# Shaping a minibinder against FliW, swap by swap

A phenylalanine in a loop of FliW, a bacterial flagellar assembly protein, is the landmark of the site studied here. Around it lie hydrophobic side chains and a scattering of charges, which a 93-residue helical minibinder covers with its first, second and fourth helices.

Target sequence: MSISLTFAVPPFGLAAAPAFALSPVDGAEGLFTLVGDDARLFLLDAAVHLPSYAPELTDEQAAGLGLTNPADAMLLVVANPGASGTTVNLLAPIVVNARTAVGAQVILEEQDLPLRAELARV

Starting binder: DKQRRLKIKFLILLQQFIYIKKRVEEEGGEEEEESFKVQSEYFKSQFREALEEMKKAGMDETLIEKMESIVEQLGSAPASELEEMLEEVMEAQ

Predicted structure:
């Protein structure tokens, strides 16, 4: 149910924690909470909600996550879900190595990715 | 470019702060308010660090002053006002 993630550098604005809990939100496919000691972010699984979103990681970003196989990368965009719609950050997703549960929030420069994008419905 | 990267970091911090604040305003009980106070202090420390790096990098002084004003208002301004300020900074390129 919940997955314990390790971040060498915490997501932007969040305090360092030994582990962050990634938990699915009941009744909302592909929506998760990421919870550390004192902060909660909502994350959307891009594979579920943004199938054409296929950004590239730099070699350094991939190496920092221990990614040797692109299929091991879980791509989660930071989201603000609401009644009138959801906005997401496509510029700086959280990427998780699904084999090791290591995560990082990465900035995907020079790919024409918006900091703020709207989705039709959540 | 170092200046552009620093601006992007600031904007990401602000957007994530706004997202958290919106949830507290919409769903807020006393527990969420107390947790938010703790979260705000961690955010503020990272905002201040980002501002110091921007100053060292020689960022435009008008932009720095606007960003400093936003940081001073993180606790008092509603999320809707912070969102307007975010859009102003994004447009001021």
């Amino acid at each position: 149910m919940s997955i314990s993630l390790t971040f060498a550098v915490p997501p932007f604005g969040l305090a360092a924690a030994p582990a962050f809990a990634l938990s699915p939100v009941d009744g909302a496919e592909g929506l998760f909470t990421l919870v550390g000691d004192d902060a909660r972010l909502f994350l959307l699984d891009a594979a579920v909600h943004l199938p054409s979103y296929a950004p590239e990681l730099t070699d350094e970003q991939a190496a920092g996550l221990g990614l040797t196989n692109p299929a091991d990368a879980m791509l989660l965009v930071v989201a603000n879900p609401g009644a009138s719609g959801t906005t997401v950050n496509l510029l700086a997703p959280i990427v998780v190595n699904a084999r090791t549960a290591v995560g990082a929030q990465v900035i995907l420069e020079e790919q024409d990715l918006p900091l703020r994008a709207e989705l039709a419905r959540v | 470019d170092k200046q552009r990267r620093l601006k992007i970091k600031f904007l990401i911090l602000l957007q994530q702060f706004i997202y958290i604040k919106k949830r507290v305003e919409e769903e807020g009980g006393e527990e969420e308010e107390e947790s938010f106070k703790v979260q705000s202090e961690y955010f503020k420390s990272q905002f201040r660090e980002a501002l110091e790096e921007m100053k060292k990098a020689g960022m435009d002084e008008t932009l720095i002053e606007k960003m400093e004003s936003i940081v001073e208002q993180l606790g008092s301004a509603p999320a809707s006002e912070l969102e307007e300020m975010l859009e102003e900074v994004m447009e001021a390129q």

Every structure and every effect of a swap described here comes from computation, and none is measured. Each mutant is built on and compared with the template, the best design so far. All swaps are in the binder.

## Arginine 4 to serine, isoleucine 12 to histidine

Do these swaps hurt the binder's predicted binding? Yes, badly. In the template, Arg4 forms a salt bridge with FliW's Glu109, and Ile12 nestles among its Phe12, Ala92 and Ile107. The mutant cannot be placed reliably on the target. Losing the charge or pushing a polar ring into a greasy patch could each be responsible.

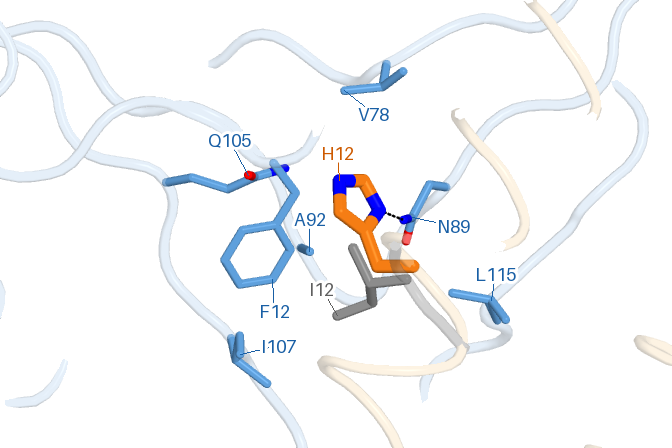
Isoleucine 12 to histidine near FliW's Phe12, Ala92 and Ile107, with the old side chain gray, the new one orange and target residues blue. Each close-up shows one of several predicted models, with close polar atoms joined by dashes; the text follows the consensus of the predictions, so the two can differ.

## Isoleucine 12 to valine, valine 38 to lysine

Does this pair strengthen or weaken the modelled complex? It strengthens it. Val12, one carbon smaller, keeps isoleucine's partners and adds FliW's Leu115. Lys38 rests against the target's Asp38 as valine did, now with a complementary charge, and the binder's Tyr19 gains a hydrogen bond to the backbone of FliW's Val88. Either swap may account for the gain, and both enter the template.

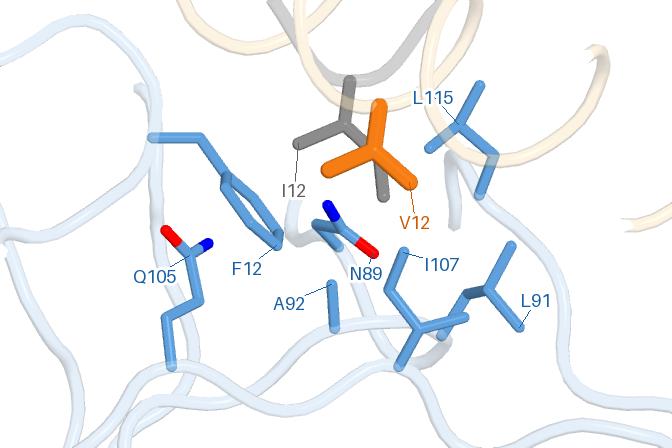
Isoleucine 12 to valine, with FliW's Phe12, Ala92, Ile107 and Leu115.

## Tyrosine 19 to histidine, methionine 90 to threonine

Do these changes compromise predicted recognition of FliW? Yes, severely. Tyr19 lies along the target's Val78, Ala79 and Asn80, hydrogen bonding to Thr87 and Val88. His19 instead bonds to the backbone of Ala79 and leans on Asn80 and Pro81. Thr90 gives up methionine's faint touch on FliW's Leu115. The binder's Val12, Phe43 and Leu86 also lose hydrophobic contacts, suggesting a wider disturbance.

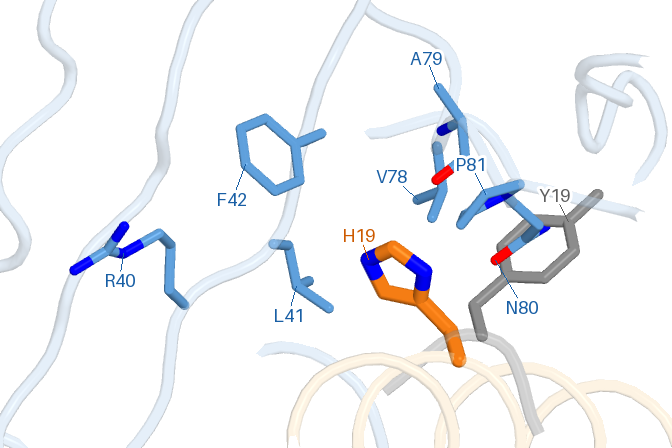
Tyrosine 19 to histidine, beside FliW's Val78, Ala79, Asn80 and Pro81.

## Arginine 5 to methionine, glutamate 83 to threonine

Is this mutant expected to have higher affinity? No, a decrease is expected. Met5 lies against FliW's Ile107 and Glu109 but cannot replace arginine's salt bridge to that glutamate. In helix 4, Thr83 only grazes FliW's Arg116, which Glu83 paired with. The added hydrophobic contact apparently fails to repay the lost charge pairing.

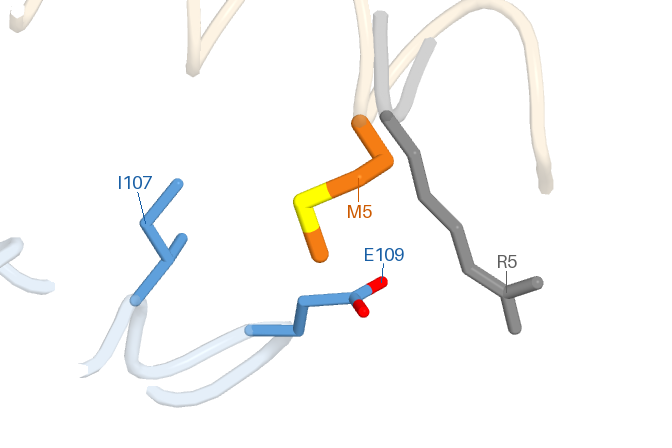
Arginine 5 to methionine, next to FliW's Ile107 and Glu109.

## Glutamate 83 to arginine, methionine 90 to isoleucine

Are these swaps tolerated without loss of affinity? No, some is predicted to be lost. Arg83 puts a positive charge beside FliW's Arg116, turning attraction into likely repulsion. Ile90, like methionine, scarcely reaches the target's Leu115. Together with the previous mutant, this points toward keeping an acid at position 83.

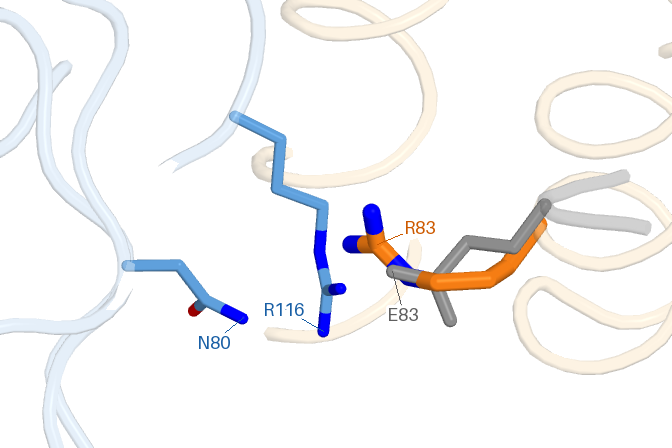
Glutamate 83 to arginine, with FliW's Asn80 and Arg116.

## Valine 12 to methionine, glutamine 39 to glutamate, phenylalanine 43 to methionine

If these swaps were made, would binding suffer? Yes, it is predicted to suffer greatly, and no dependable arrangement of the complex emerges. Methionine lengthens the side chain at position 12 and removes the ring that position 43 lays on FliW's Gly13 and Leu14. Glu39 loses the amide with which glutamine bonds to the target's Gly13 backbone. Their separate effects cannot be untangled.

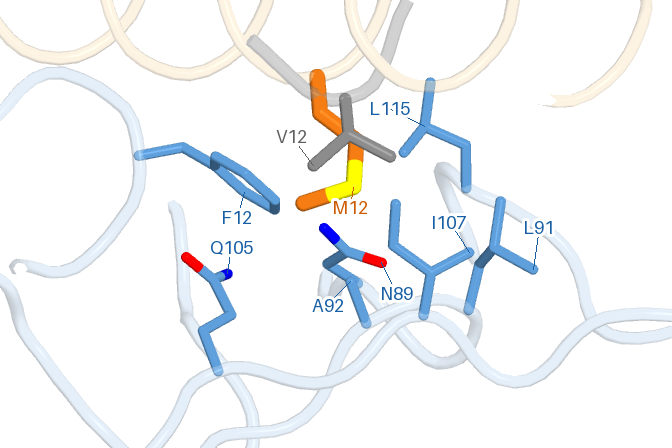
Valine 12 to methionine, among FliW's Phe12, Ala92, Ile107 and Leu115.

## Valine 12 to tyrosine, glutamate 26 to leucine

Does this pair hurt modelled binding? Yes, it does. Tyr12 keeps FliW's Phe12 but trades Ala92, Ile107 and Leu115 for Val78, Asn89 and Gln105. It hydrogen bonds to Gln105, while the binder's Gln16 loses its bonds to that residue and to the target's Phe12 backbone. Position 26 has no lasting contact either way, so the bulky ring is the likelier cause.

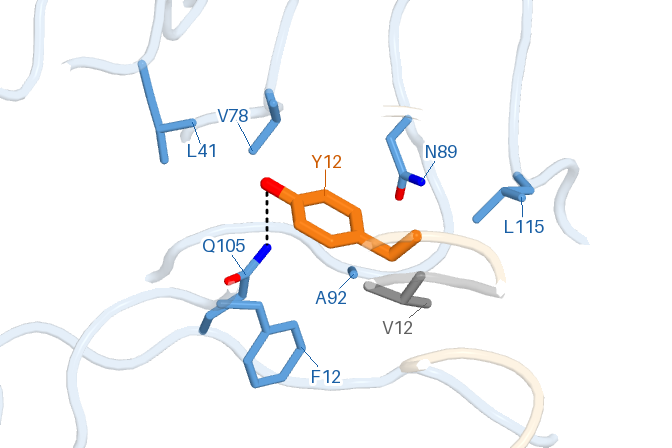
Valine 12 to tyrosine, with FliW's Phe12, Val78, Asn89 and Gln105.

## Isoleucine 8 to leucine, tyrosine 42 to arginine

Do these swaps strengthen or weaken the predicted complex? They strengthen it. Arg42 keeps tyrosine's contact with FliW's Ala15 and adds a salt bridge to its Asp38. Leu8 leaves the target's Ile107 and only brushes Leu91 and Glu109. The new charge pair is a plausible explanation, though it is not tested alone. The template takes both swaps.

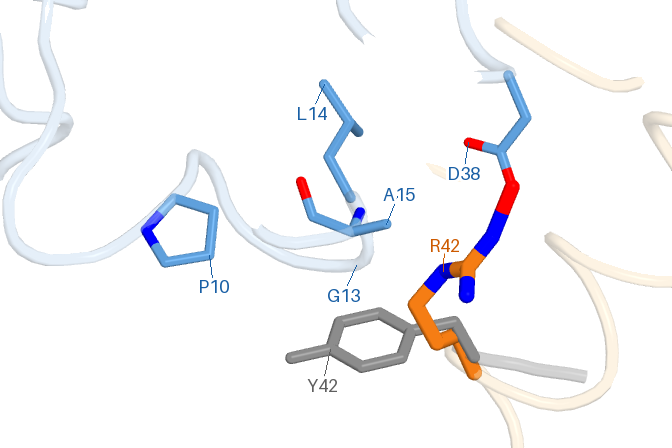
Tyrosine 42 to arginine, near FliW's Ala15 and Asp38.

## Glutamine 15 to phenylalanine, glutamine 16 to tyrosine, tyrosine 19 to threonine

Is recognition of the target compromised here? Yes, drastically in the prediction, which finds no trustworthy fit. In the template, Gln15 touches FliW's Leu115, Gln16 hydrogen bonds to its Phe12 backbone and Gln105, and Tyr19 covers Val78 through Asn80. Aromatic rings in place of the amides may crowd the middle of helix 1 and break those bonds.

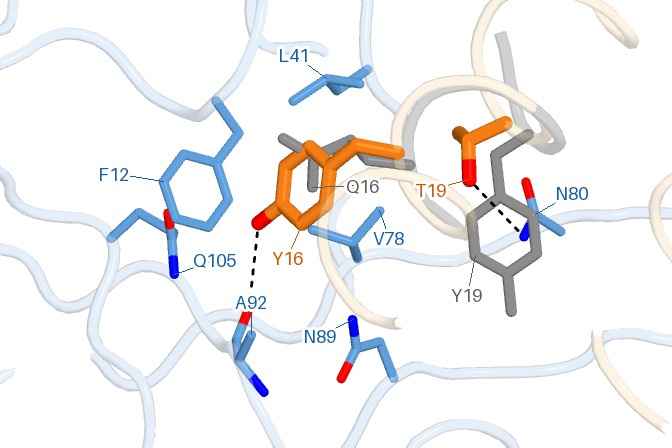
Glutamine 16 to tyrosine and tyrosine 19 to threonine, with FliW's Phe12, Val78, Asn80 and Gln105.

## Leucine 8 to arginine, arginine 42 to glutamate

Is this pair expected to increase affinity? No, essentially no change is expected. Arg8 goes beyond leucine's light touch, lying against FliW's Leu91 and Ile107 and forming a salt bridge with Glu109. Glu42 loses the bridge to the target's Asp38 and rests on Leu14 and Ala15. Gain and loss may cancel, and the template stays.

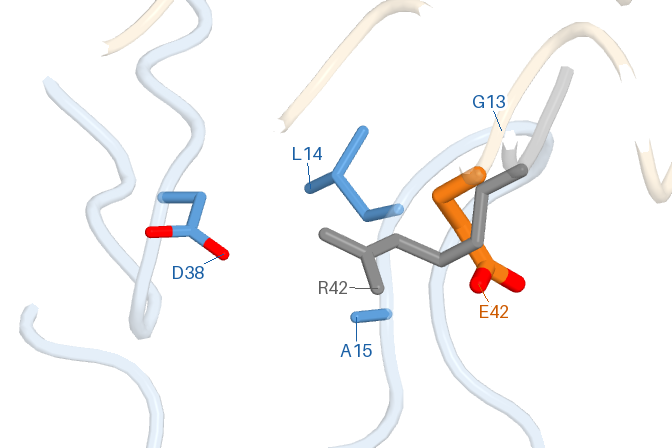
Arginine 42 to glutamate, beside FliW's Leu14, Ala15 and Asp38.

## Tyrosine 19 to threonine, glutamine 39 to arginine

Does the binder tolerate these swaps without losing affinity? Yes, predicted affinity is about unchanged, so the template is kept. Thr19 exchanges tyrosine's broad contact for a hydrogen bond to FliW's Asn80, and the binder's Lys22 gains bonds to Asn80 and Pro81. Arg39 preserves glutamine's bond to the target's Asp38 backbone. Since Thr19 is acceptable here, the rings at 15 and 16 become the main suspects in its earlier appearance.

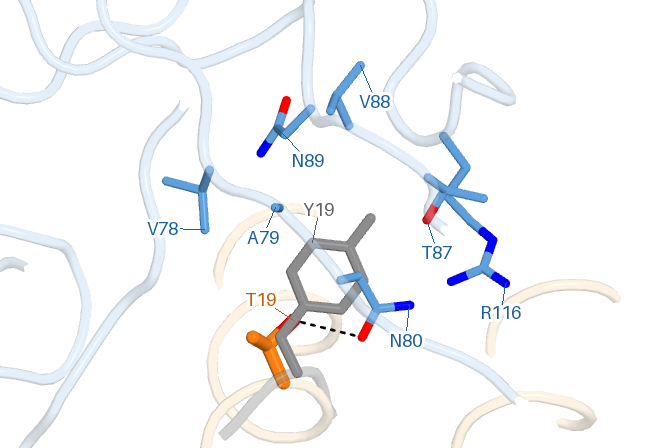
Tyrosine 19 to threonine, with FliW's Val78, Asn80 and Thr87.

## Serine 35 to alanine, glutamine 46 to serine

Would binding suffer with these swaps in helix 2? No, it is predicted to hold steady. Ser35 and Gln46 hydrogen bond to the backbone of FliW's Asp38 and Gly13 respectively, whereas their smaller replacements hardly reach those residues. Such bonds may be worth little when water can stand in for them. The template remains.

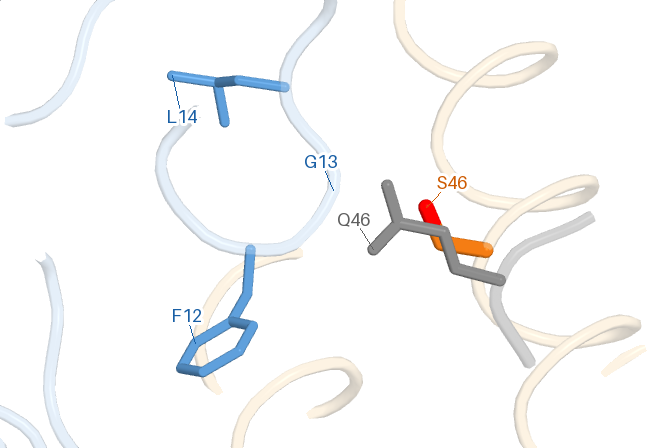
Glutamine 46 to serine, near FliW's Phe12, Gly13 and Leu14.

## Leucine 13 to isoleucine, glutamate 27 to tyrosine

Do these changes hurt predicted binding? No, it is essentially unchanged. Ile13 meets FliW's Phe12 as leucine does, one aliphatic side chain serving for another. Tyr27 abandons glutamate's salt bridge with the target's Arg40, apparently at little cost. Neither swap is carried forward.

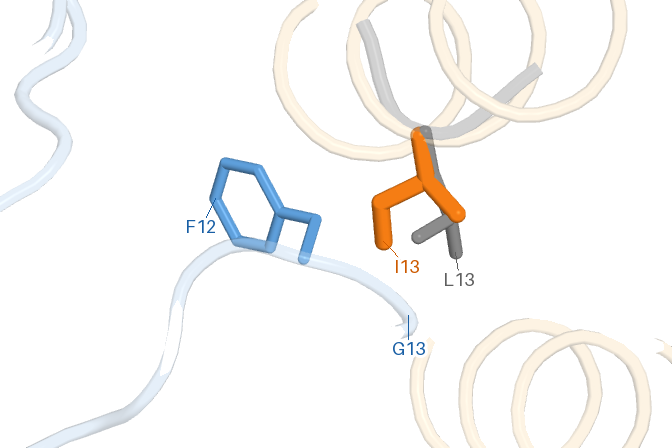
Leucine 13 to isoleucine, beside FliW's Phe12 and Gly13.

## Glutamine 15 to arginine, arginine 23 to proline, phenylalanine 43 to tryptophan

Does this trio strengthen or weaken the computed complex? It weakens it. Arg15 still touches FliW's Leu115 but brings a like charge close to Arg116, which loses its salt bridge with the binder's Glu87. Pro23 gives up arginine's hold on the target's Phe42 and Pro81, and may distort helix 1. Trp43 sits on FliW's Gly13, as phenylalanine does.

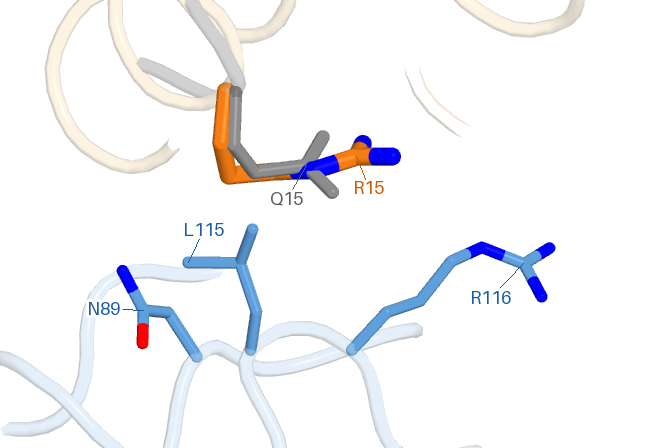
Glutamine 15 to arginine, with FliW's Asn89, Leu115 and Arg116.

## Glutamine 16 to asparagine, tyrosine 19 to asparagine, glutamine 39 to valine

Do these swaps compromise recognition of FliW? No, predicted recognition improves. The shorter Asn16 keeps the hydrogen bonds to the target's Phe12 backbone and Gln105. Asn19 only skims the surface tyrosine covered, and Val39 touches FliW's Asp38 without glutamine's backbone bond. Meanwhile the binder's Ile20 gains the target's Leu14 and Ala39, and Gln15 bonds to its Arg116. Smaller side chains may let the helices settle closer. All three join the template.

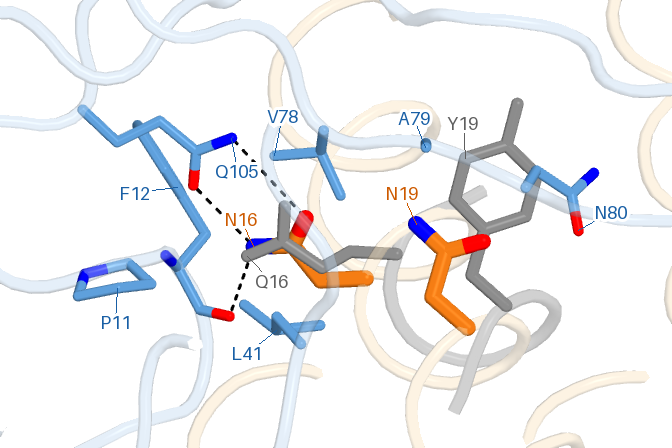
Tyrosine 19 to asparagine and glutamine 16 to asparagine, with FliW's Phe12, Val78, Asn80 and Gln105.

## Phenylalanine 10 to tyrosine, phenylalanine 43 to glutamine, glutamate 49 to alanine

Is an increase in affinity expected from this mutant? No, a large decrease is expected. Phe43 spans FliW's Phe12, Gly13 and Leu14, but Gln43 reaches only Gly13, albeit with a hydrogen bond. The binder's Arg42 also lets go of the target's Asp37. Positions 10 and 49 make no stable contact before or after, so suspicion falls on the ring lost at 43.

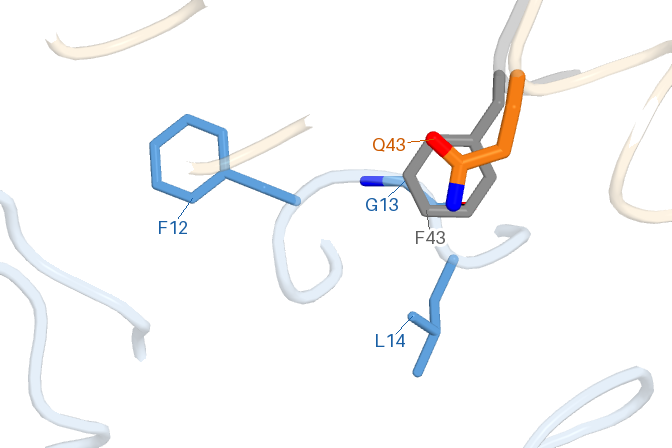
Phenylalanine 43 to glutamine, over FliW's Phe12, Gly13 and Leu14.

## Glutamate 27 to arginine, phenylalanine 43 to threonine

Is this pair tolerated without loss of affinity? No, the predicted loss is large. Thr43 hardly touches FliW's Gly13 and leaves Phe12 and Leu14 behind, and the binder's Arg42 again parts from the target's Asp37. Arg27 replaces a salt bridge to FliW's Arg40 with a like charge. Repulsion may contribute, but the echo of the previous mutant implicates position 43.

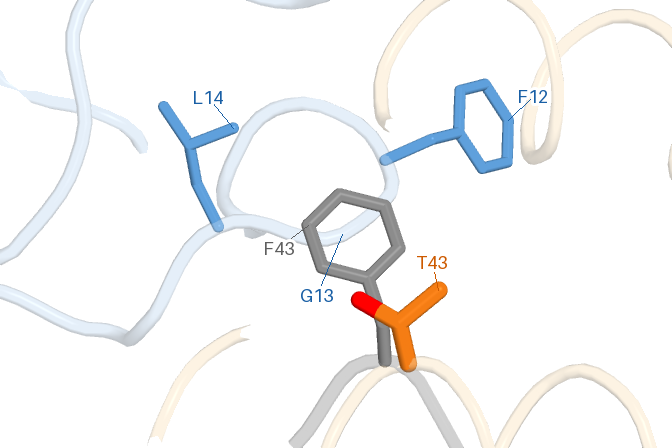
Phenylalanine 43 to threonine, with FliW's Phe12, Gly13 and Leu14.

## Glutamine 15 to asparagine, glutamine 46 to alanine

If both side chains were shortened this way, would binding suffer? No, it would hold steady in the prediction. Asn15 retains the contact with FliW's Leu115 and the hydrogen bond to Arg116. Ala46 drops the bond to the target's Gly13, which again seems dispensable. The template is unchanged.

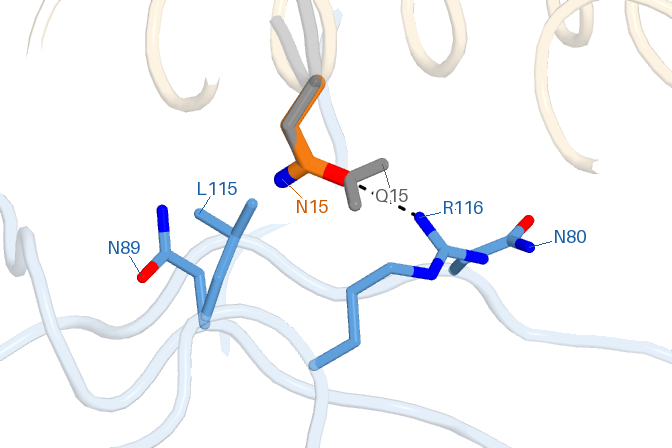
Glutamine 15 to asparagine, near FliW's Leu115 and Arg116.

## The resulting design

The best design carries Leu8, Val12, Asn16, Asn19, Lys38, Val39 and Arg42. Its interface is modelled with confidence, and it is predicted to bind far better than the starting binder.

Final binder: DKQRRLKLKFLVLLQNFINIKKRVEEEGGEEEEESFKKVSERFKSQFREALEEMKKAGMDETLIEKMESIVEQLGSAPASELEEMLEEVMEAQ

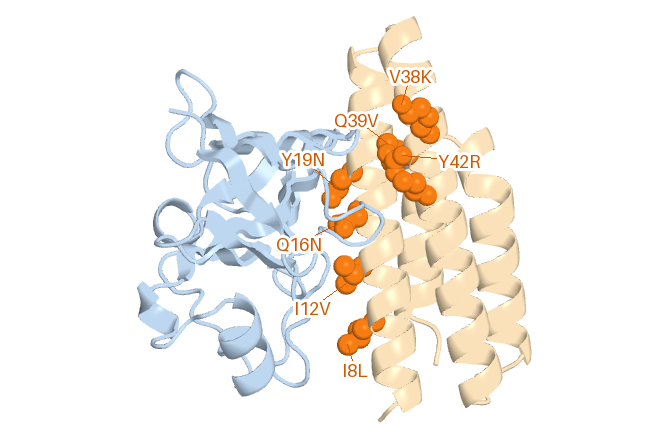
The whole final complex, with FliW pale blue, the binder pale orange and side chains that differ from the start as orange spheres.

## What FliW wants from a binder

The predictions favor hydrophobic cover around FliW's Phe12. That means a compact, branched side chain such as valine at binder position 12, an aliphatic one at 13, and phenylalanine at 43 across the target's loop. Every mutant with histidine, methionine or tyrosine at 12, or without Phe43, fares worse, although all carry other swaps too.

In the middle of helix 1, the predictions favor amides at 15 and 16, with position 16 bonding to FliW's Phe12 backbone and Gln105. Position 19 can be small and polar, while Ile20 supplies hydrophobic contact. Rings at 15 and 16 and proline at 23 appear best avoided.

Around this core, the favored designs pair the binder's Glu83 and Glu87 with FliW's Arg116, its Arg5 with the target's Glu109, and, less strictly, its Arg42 with the target's Asp37 and Asp38. Positive charges facing FliW's Arg116 or Arg40 accompany predicted losses, whereas the hydrogen bonds from binder positions 35 and 46 appear optional.